# Fitting an antibody Fv to a YtkA-like domain

The surface this antibody covers, on a YtkA-like domain-containing protein from a Gammaproteobacteria bacterium, is mostly strand, with a little loop. Acidic side chains are scattered across it, among glycines, alanines and a few larger hydrophobic and basic residues.

Target sequence: MPSRLPLALALLFAPALAWNEAQTDFTVITEGGKLLAISSELSPLEINRMHDWRLRLTDGAGAPVTGARFEVQGGMPEHDHGLPTLPEVTDELEPGVYLLQGLRFHMPGRWLIEFGIRLGEDADGASLEFEL

Starting Fv: VH: QVQLQQSDAELVKPGASVKISCKASGYTFTIRIMHWVKQKPEQGLEWIGYIDLVFGIIKYNEKFKGKATLTADKSSSTAYMQLNSLTSEDSAVYFCKMSFRHYWGQGTTLTVSS VL: DIVMTQSQKFMSTSLGNRVSVTCKASQNVGLGIAWFQQKPGQSPKTLIYSASQRHSGVPDRFTGSGSGTDFTLTINNVQSEDLAEYFCQQNYNNPPTFGGGTKLEIK

Backbone model:
Amino acid sequence: MPSRLPLALALLFAPALAWNEAQTDFTVITEGGKLLAISSELSPLEINRMHDWRLRLTDGAGAPVTGARFEVQGGMPEHDHGLPTLPEVTDELEPGVYLLQGLRFHMPGRWLIEFGIRLGEDADGASLEFEL
Amino acid sequence: QVQLQQSDAELVKPGASVKISCKASGYTFTIRIMHWVKQKPEQGLEWIGYIDLVFGIIKYNEKFKGKATLTADKSSSTAYMQLNSLTSEDSAVYFCKMSFRHYWGQGTTLTVSS
Amino acid sequence: DIVMTQSQKFMSTSLGNRVSVTCKASQNVGLGIAWFQQKPGQSPKTLIYSASQRHSGVPDRFTGSGSGTDFTLTINNVQSEDLAEYFCQQNYNNPPTFGGGTKLEIK
Repeated sequence: MPSRLPLALALLFAPALAWNEAQTDFTVITEGGKLLAISSELSPLEINRMHDWRLRLTDGAGAPVTGARFEVQGGMPEHDHGLPTLPEVTDELEPGVYLLQGLRFHMPGRWLIEFGIRLGEDADGASLEFEL
Repeated sequence: QVQLQQSDAELVKPGASVKISCKASGYTFTIRIMHWVKQKPEQGLEWIGYIDLVFGIIKYNEKFKGKATLTADKSSSTAYMQLNSLTSEDSAVYFCKMSFRHYWGQGTTLTVSS
Repeated sequence: DIVMTQSQKFMSTSLGNRVSVTCKASQNVGLGIAWFQQKPGQSPKTLIYSASQRHSGVPDRFTGSGSGTDFTLTINNVQSEDLAEYFCQQNYNNPPTFGGGTKLEIK
């Protein structure tokens, strides 16, 4: 059995890791002490462009936190309105890396994004604030 | 700008029930998780439980199962805690606290007295 | 349940001094620690979350540090308005649990 060819072919056709550390745009620590790293498809962020984010959730030891459920809300506190879209985490691309689809920031200014996170029966959460 | 407004102090007899409300105002996001906390004079804080309006989950500290019942009305942004079979040990200040560490209600003092 | 211990129940200091309030967890809680300030007759107020992140509007003189089991809230340049009780809380595992509190007095 030519293990060389299957291994070499798997490495050639294996997708790149779902997470690239050099592309981390934001990092926050959840209320439960986990690290949430965020990579935007659109970097730098641009007004009124639909795009996706990748979310990497790791525990205090750096191990991936798998099987998380997310609920995402956003808005502009100074303008008292939300996101123009309904972004949703649609996939866990690899252990601890999640695809958040459907983001669009329609105005310049200060944005607040809240991540509700469920880990089995435990609740966690994080907030991200940025200027666009 | 966000406020959590709790219902007024209560003076009740042993064996009664009471329902404490906590209304959120000035918050542009949907309320996700409302926690309830008990504080007795000169004692620490105890977590009672939470209600998660997004995932439809209610979680109680085992110590308070059967004592407390958490409910909420999402359309009015109001959470409720009912305390049953009251005794003098239930006399305390009760706080609601919004998840994401930001906001505490002003507290509701419950006095259970014969 | 994770037991949170604040070994100092009372602390006394003078204006301008530096004080450290400590909190020890009975097991590893990572960075899942919050610190609250409660002034007499008031509800608690969040100072620090995620071990070291200041809540909006909290002065820079409040700093949080530590990870795992040993945590510290440091108050630099103590002011008269810092007269309060300080609580730690772990949010790492359910049920969330609080320390017993440390009352800070200012001479």

All structures and binding outcomes here are computed, not measured. Numbering runs sequentially along each chain and follows no antibody scheme.

At the start, heavy-chain CDR-H1 lies over target Q73 and E114, CDR-H2 covers target R69 to E71 and R118, and CDR-H3 sits between target E31 and G125. The light chain meets the target turn from I29 to G33. Each mutant is built on the working design, the best so far, and compared with it.

## 1. Light-chain 31 and 91

L to I at light-chain position 31, with N to L at light-chain position 91, makes the Fv bind worse in the prediction. Both sites keep their neighbours: target I29 and G33 for the first, a glancing touch on target E31 and G32 for the second. Farther away, heavy-chain R32 and K59 lose salt bridges to target E71 and E121, which may be the cost. The starting Fv stays.

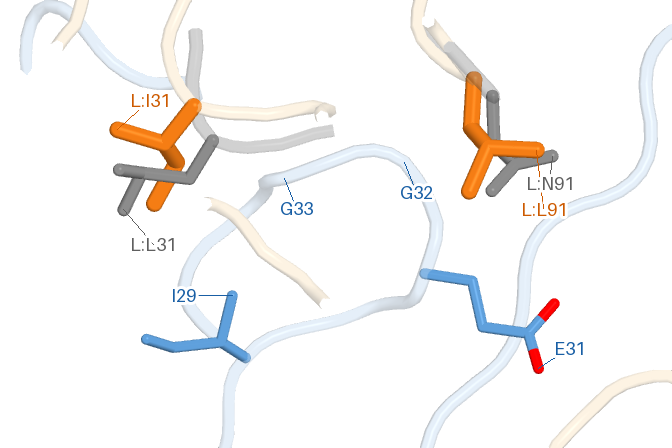
Light-chain L to I at 31 and N to L at 91, old side chains gray and new ones orange, with target I29, E31, G32 and G33 in blue. The close-ups each come from a single predicted structure, whose polar contacts are dashed; the text follows the consensus of the predictions, so the two can differ.

## 2. Heavy-chain 102 and light-chain 32

For predicted binding, H to N at heavy-chain position 102 with G to A at light-chain position 32 is beneficial. The added methyl in CDR-L1 rests against target G32, where glycine only grazed the turn, and plausibly fills a small gap. Heavy-chain 102 has no lasting contact in either form, though an indirect contribution remains possible. Both replacements enter the working design.

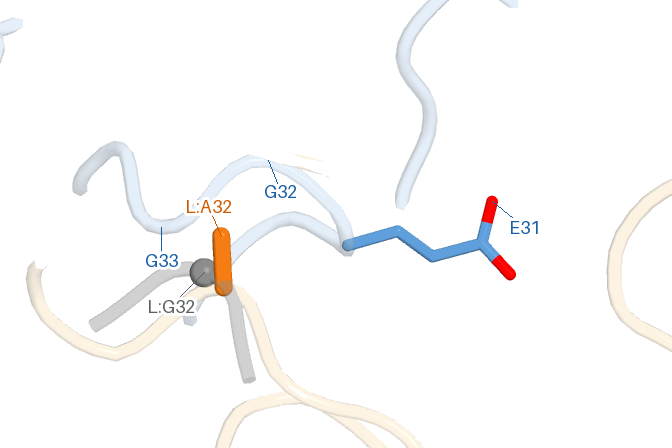
Light-chain G to A at 32, beside target E31, G32 and G33.

## 3. Heavy-chain 52 and light-chain 32

D to S at heavy-chain position 52, with A to G at light-chain position 32, appears to compromise modelled binding. Serine gives up the CDR-H2 salt bridge to target R118 and just brushes target A123, while glycine loses the packing on target G32. Either loss could matter, and the mutant is dropped.

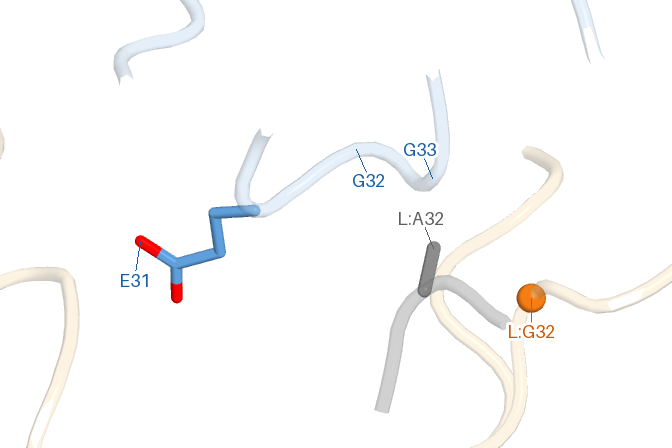
Light-chain A to G at 32, with target E31, G32 and G33.

## 4. Heavy-chain 30 and light-chain 49

T to H at heavy-chain position 30 and Y to R at light-chain position 49 are predicted to make the Fv bind worse. The framework arginine gains a hydrogen bond to target S127, but in CDR-H1 histidine offers nothing in place of threonine's bond to target E114. The exchange seems a poor one, and neither replacement is kept.

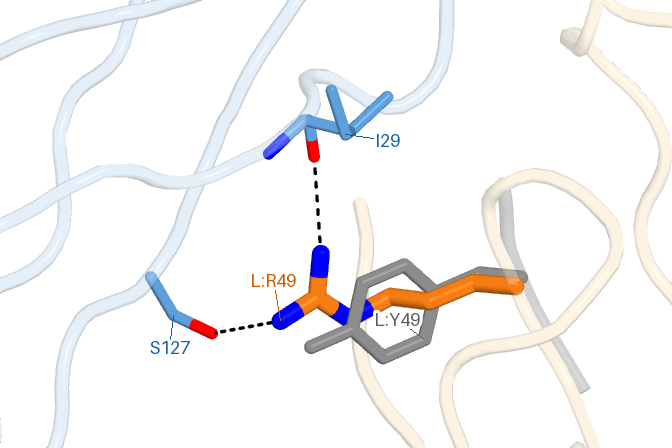
Light-chain Y to R at 49, near target I29 and S127.

## 5. Heavy-chain 100 and light-chain 50

For computed binding, F to T at heavy-chain position 100 with S to A at light-chain position 50 is severely detrimental. The CDR-H3 phenylalanine had lain against target E31, F115 and G125, and the CDR-L2 serine had hydrogen-bonded to the backbone of target I29 and T30. The mutant cannot be placed reliably, so the loss of two anchors is only an inference. The working design stands.

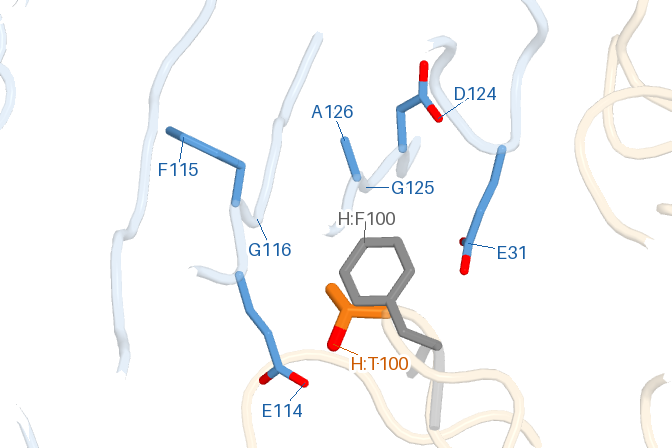
Heavy-chain F to T at 100, among target E31, E114, F115 and G125.

## 6. Heavy-chain 100 and light-chain 96

F to P at heavy-chain position 100, with P to I at light-chain position 96, appears to boost predicted binding. Proline keeps target E31 and G125 and trades F115 for E114 and A126; its compact ring may suit this shallow patch while stiffening CDR-H3. Heavy-chain Y27 and T30 gain hydrogen bonds to target E114 and Q73, although CDR-H2 loses salt bridges. Light-chain 96, in CDR-L3, makes no persistent contact either way, so any effect there is probably indirect. Both are carried forward.

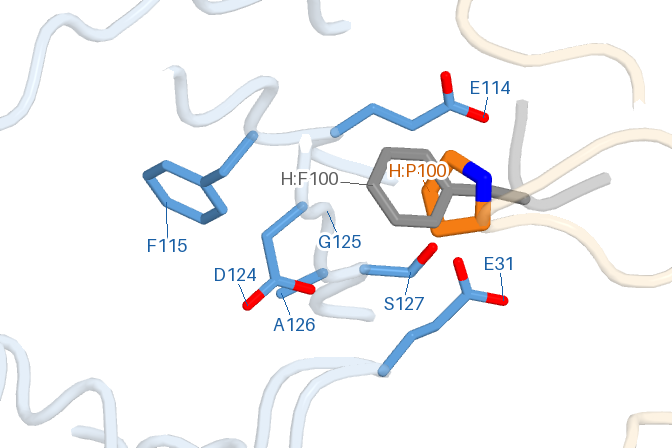
Heavy-chain F to P at 100, among target E31, E114, G125 and A126.

## 7. Heavy-chain 55 and 99

F to H at heavy-chain position 55 and S to Q at heavy-chain position 99 make the modelled Fv bind far worse. Phenylalanine had spread across target R69 to E71 and G116 to R118, a patch that the more polar histidine hardly reaches. Glutamine keeps the hydrogen bond to target E31 and adds packing on target A123 and D124. The whole pose shifts, perhaps from lost aromatic packing, perhaps from extra bulk in CDR-H3. Neither is retained.

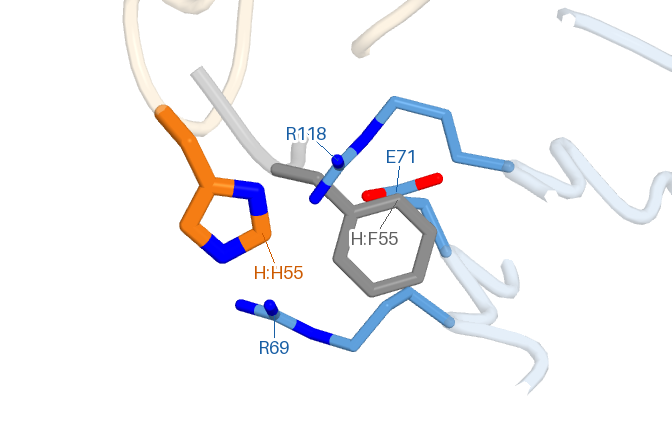
Heavy-chain F to H at 55 near target R69, E71 and R118, with the old binder laid onto the new pose.

## 8. Heavy-chain 32 and 52

For predicted binding, R to I at heavy-chain position 32 with D to S at heavy-chain position 52 is beneficial. The CDR-H1 arginine had bonded to the backbone of target E71 and leaned on F115 and G116; isoleucine settles against target Q73 and G116. A compact hydrophobe may cover that glycine more neatly. Serine loosens the contact with target A123, while light-chain N94 gains a hydrogen bond to target D122. The same serine appears in mutant 3, so its own contribution is unclear. Both join the working design.

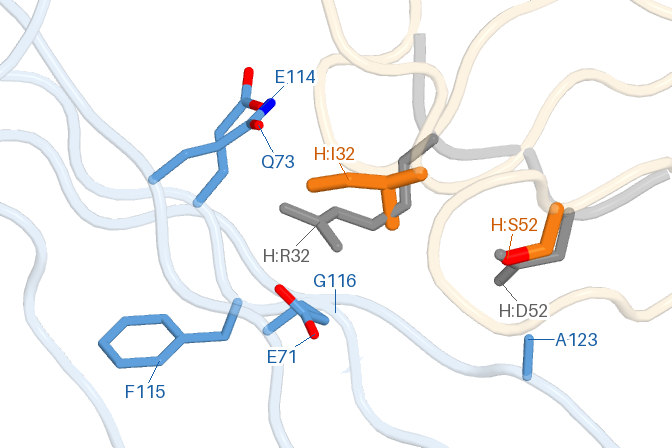
Heavy-chain R to I at 32 and D to S at 52, with target E71, Q73, G116 and A123.

## 9. Heavy-chain 26 and 52

G to P at heavy-chain position 26, with S to T at heavy-chain position 52, appears neutral in the prediction. Before and after, the first site only skims target D80 and the second target A123, so there is probably little to gain or lose. The working design is unchanged.

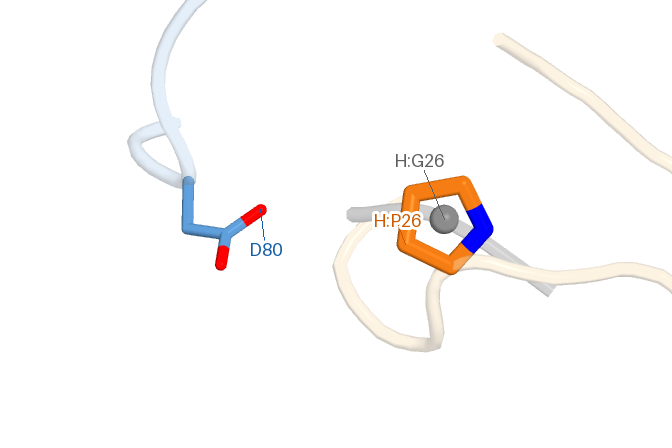
Heavy-chain G to P at 26, beside target D80.

## 10. Light-chain 49 and 56

With Y to M at light-chain position 49 and S to N at light-chain position 56, the Fv is expected to bind about the same. Methionine swaps faint contacts with target I29 and S127 for one with E31, and light-chain 56 stays at the fringe of target E129. Heavy-chain K97 loses its salt bridge to target E31 without evident cost. Neither is adopted.

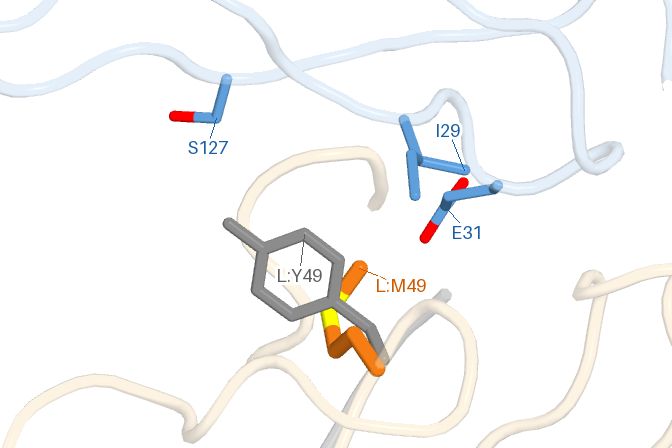
Light-chain Y to M at 49, with target I29, E31 and S127.

## 11. Light-chain 31 and 91

For modelled binding, L to D at light-chain position 31 with N to D at light-chain position 91 is strongly detrimental. Leucine had covered target I29, and asparagine had rested against target E31. No dependable complex emerges, but one carboxylate beside a hydrophobe and another beside a glutamate are likely mismatches. The mutant is set aside.

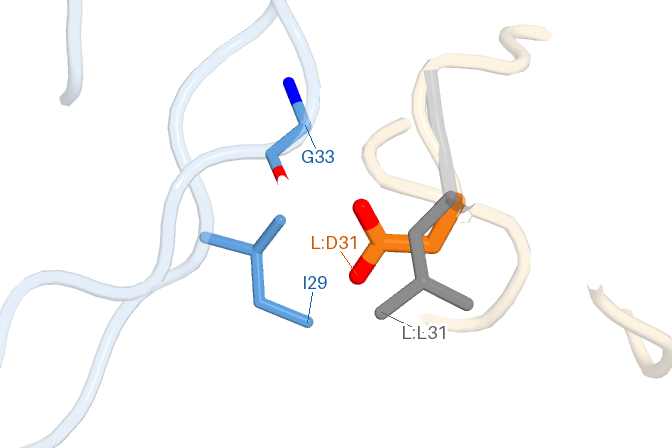
Light-chain L to D at 31 near target I29 and G33, with the mutant laid onto the earlier pose.

## 12. Heavy-chain 100 and light-chain 32

P to F at heavy-chain position 100, with A to G at light-chain position 32, appears to compromise predicted binding badly. Phenylalanine makes a backbone hydrogen bond to target E31 but lacks proline's packing on A126, and glycine lets go of target G32. Both restore starting residues, which agrees with mutants 2 and 6 without separating the two effects. Proline and alanine stay.

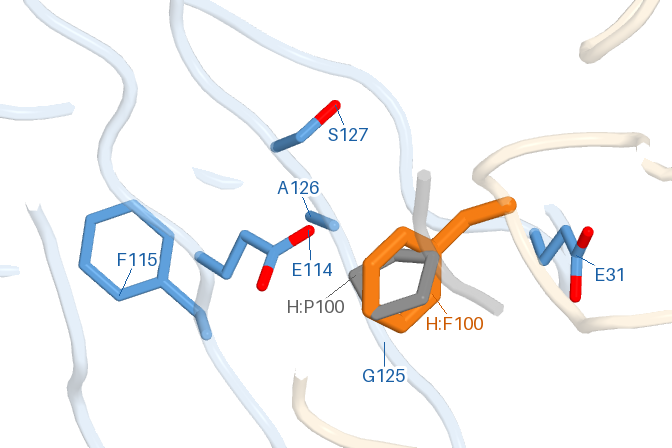
Heavy-chain P to F at 100, among target E31, E114, G125 and A126.

## 13. Heavy-chain 54 and light-chain 33

V to N at heavy-chain position 54 and I to V at light-chain position 33 leave computed binding much the same. Asparagine keeps the CDR-H2 packing on target E71 and adds a hydrogen bond, which may only repay the cost of shedding water. Light-chain 33 has no regular contact in either form. Neither is taken up.

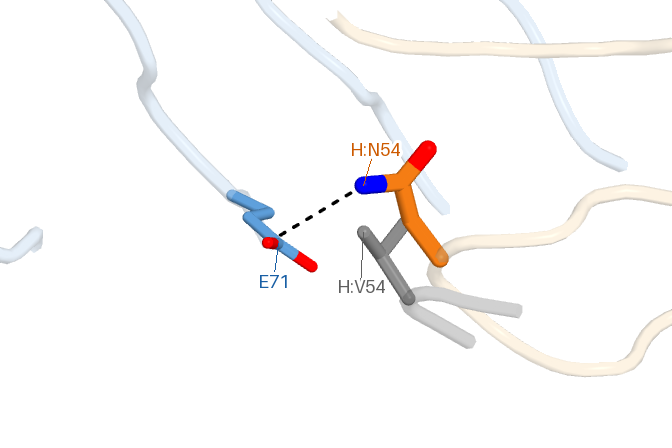
Heavy-chain V to N at 54, beside target E71.

## 14. Heavy-chain 102 and light-chain 91

For predicted binding, N to T at heavy-chain position 102 with N to Y at light-chain position 91 is detrimental. By now heavy-chain N102 hydrogen-bonds to target E31, and threonine loses that bond. The CDR-L3 tyrosine extends its reach from target E31 to I29 and T30, with a backbone bond to G33, but heavy-chain contacts with target F70 and E121 slip. Extra local contact apparently does not compensate, and the working design holds.

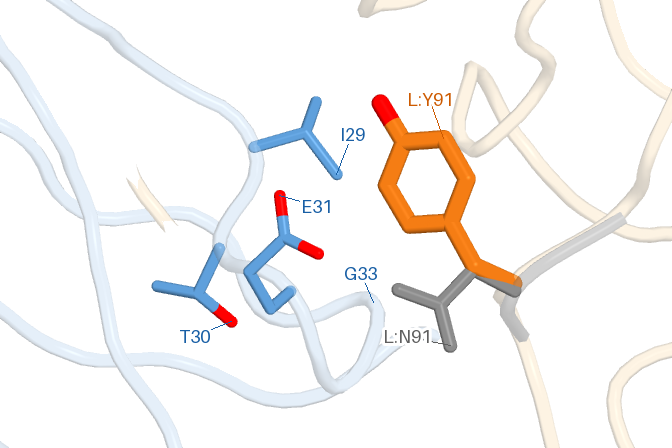
Light-chain N to Y at 91 near target I29, T30, E31 and G33, with the old binder laid onto the new pose.

## 15. Heavy-chain 99 and light-chain 32

S to T at heavy-chain position 99, with A to R at light-chain position 32, appears to compromise modelled binding severely. Serine had bonded to target E31, and alanine had fitted against target G32. The mutant's placement is too uncertain to read contacts from. Arginine is probably too large for the site, although threonine's branch could also disturb CDR-H3. Both are discarded.

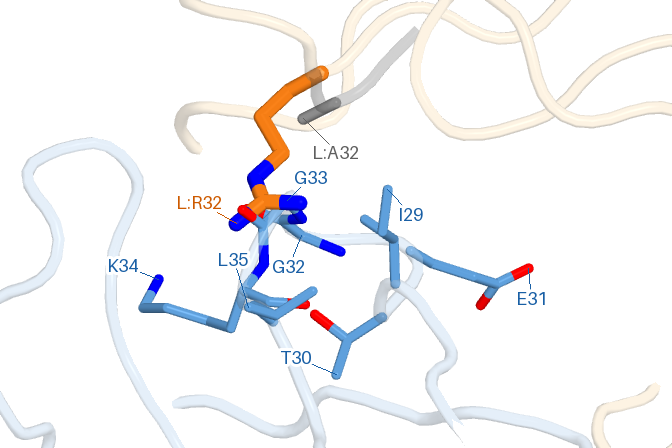
Light-chain A to R at 32 beside target I29 through L35, with the mutant laid onto the earlier pose.

## 16. Heavy-chain 101 and light-chain 92

R to K at heavy-chain position 101 and Y to R at light-chain position 92 are predicted to make the Fv bind worse. Lysine still touches target E114 but loses arginine's salt bridge to it and the packing on target L112. In CDR-L3, a tyrosine that grazed target G32 becomes a positive charge near target K34, where repulsion is likely. Neither is kept.

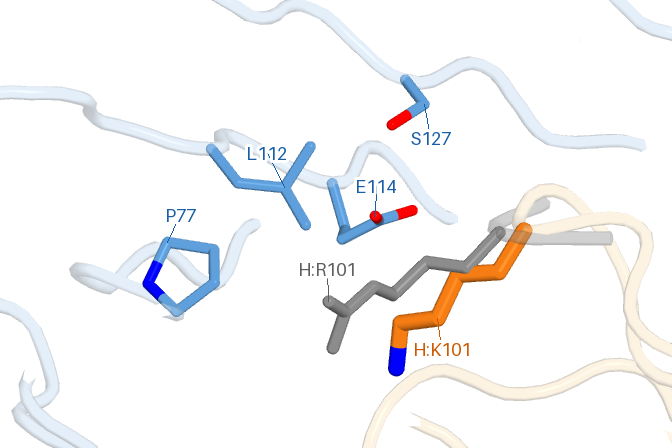
Heavy-chain R to K at 101, with target P77, L112, E114 and S127.

## What this target wants

The best design overall is mutant 8, predicted to bind far better than the start, with a confidently modelled interface. It carries heavy-chain I32, S52, P100 and N102 and light-chain A32 and I96.

Final Fv: VH: QVQLQQSDAELVKPGASVKISCKASGYTFTIIIMHWVKQKPEQGLEWIGYISLVFGIIKYNEKFKGKATLTADKSSSTAYMQLNSLTSEDSAVYFCKMSPRNYWGQGTTLTVSS VL: DIVMTQSQKFMSTSLGNRVSVTCKASQNVGLAIAWFQQKPGQSPKTLIYSASQRHSGVPDRFTGSGSGTDFTLTINNVQSEDLAEYFCQQNYNNPITFGGGTKLEIK

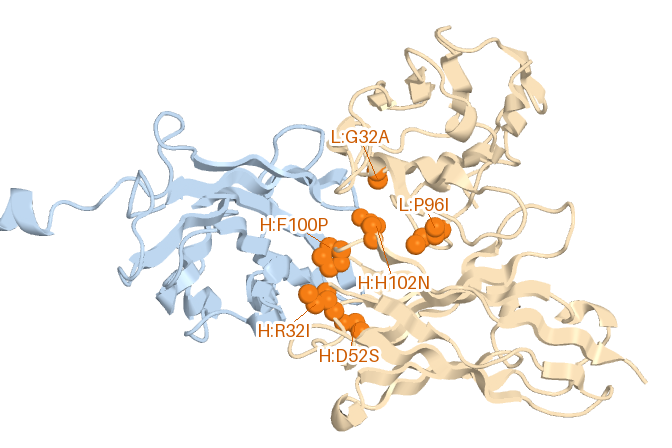
The final complex, target pale blue and binder pale orange, with side chains that differ from the start as orange spheres.

Because the replacements come in pairs, preferences at single positions are inferences. The predictions favor compact nonpolar side chains over the target's glycines: light-chain A32 on target G32, heavy-chain I32 on target G116, and heavy-chain P100 on target G125 and A126. The broader patch between target R69 and R118 suits the aromatic heavy-chain F55, and target I29 suits light-chain L31.

They also favor well-placed polar partners for the glutamates. Target E31 takes heavy-chain K97 and the small hydrogen-bonding S99 and N102, with neutral light-chain N91 alongside. Target E114 takes heavy-chain Y27 and R101, while light-chain S50 bonds to the backbone of target I29 and T30.

Heavy-chain 26 and 54 and light-chain 56 seem tolerant of the replacements tried. The predictions argue against acidic residues facing target I29 and E31, a positive charge near target K34, glycine or arginine at light-chain 32, and more polar residues at heavy-chain 55 or 100.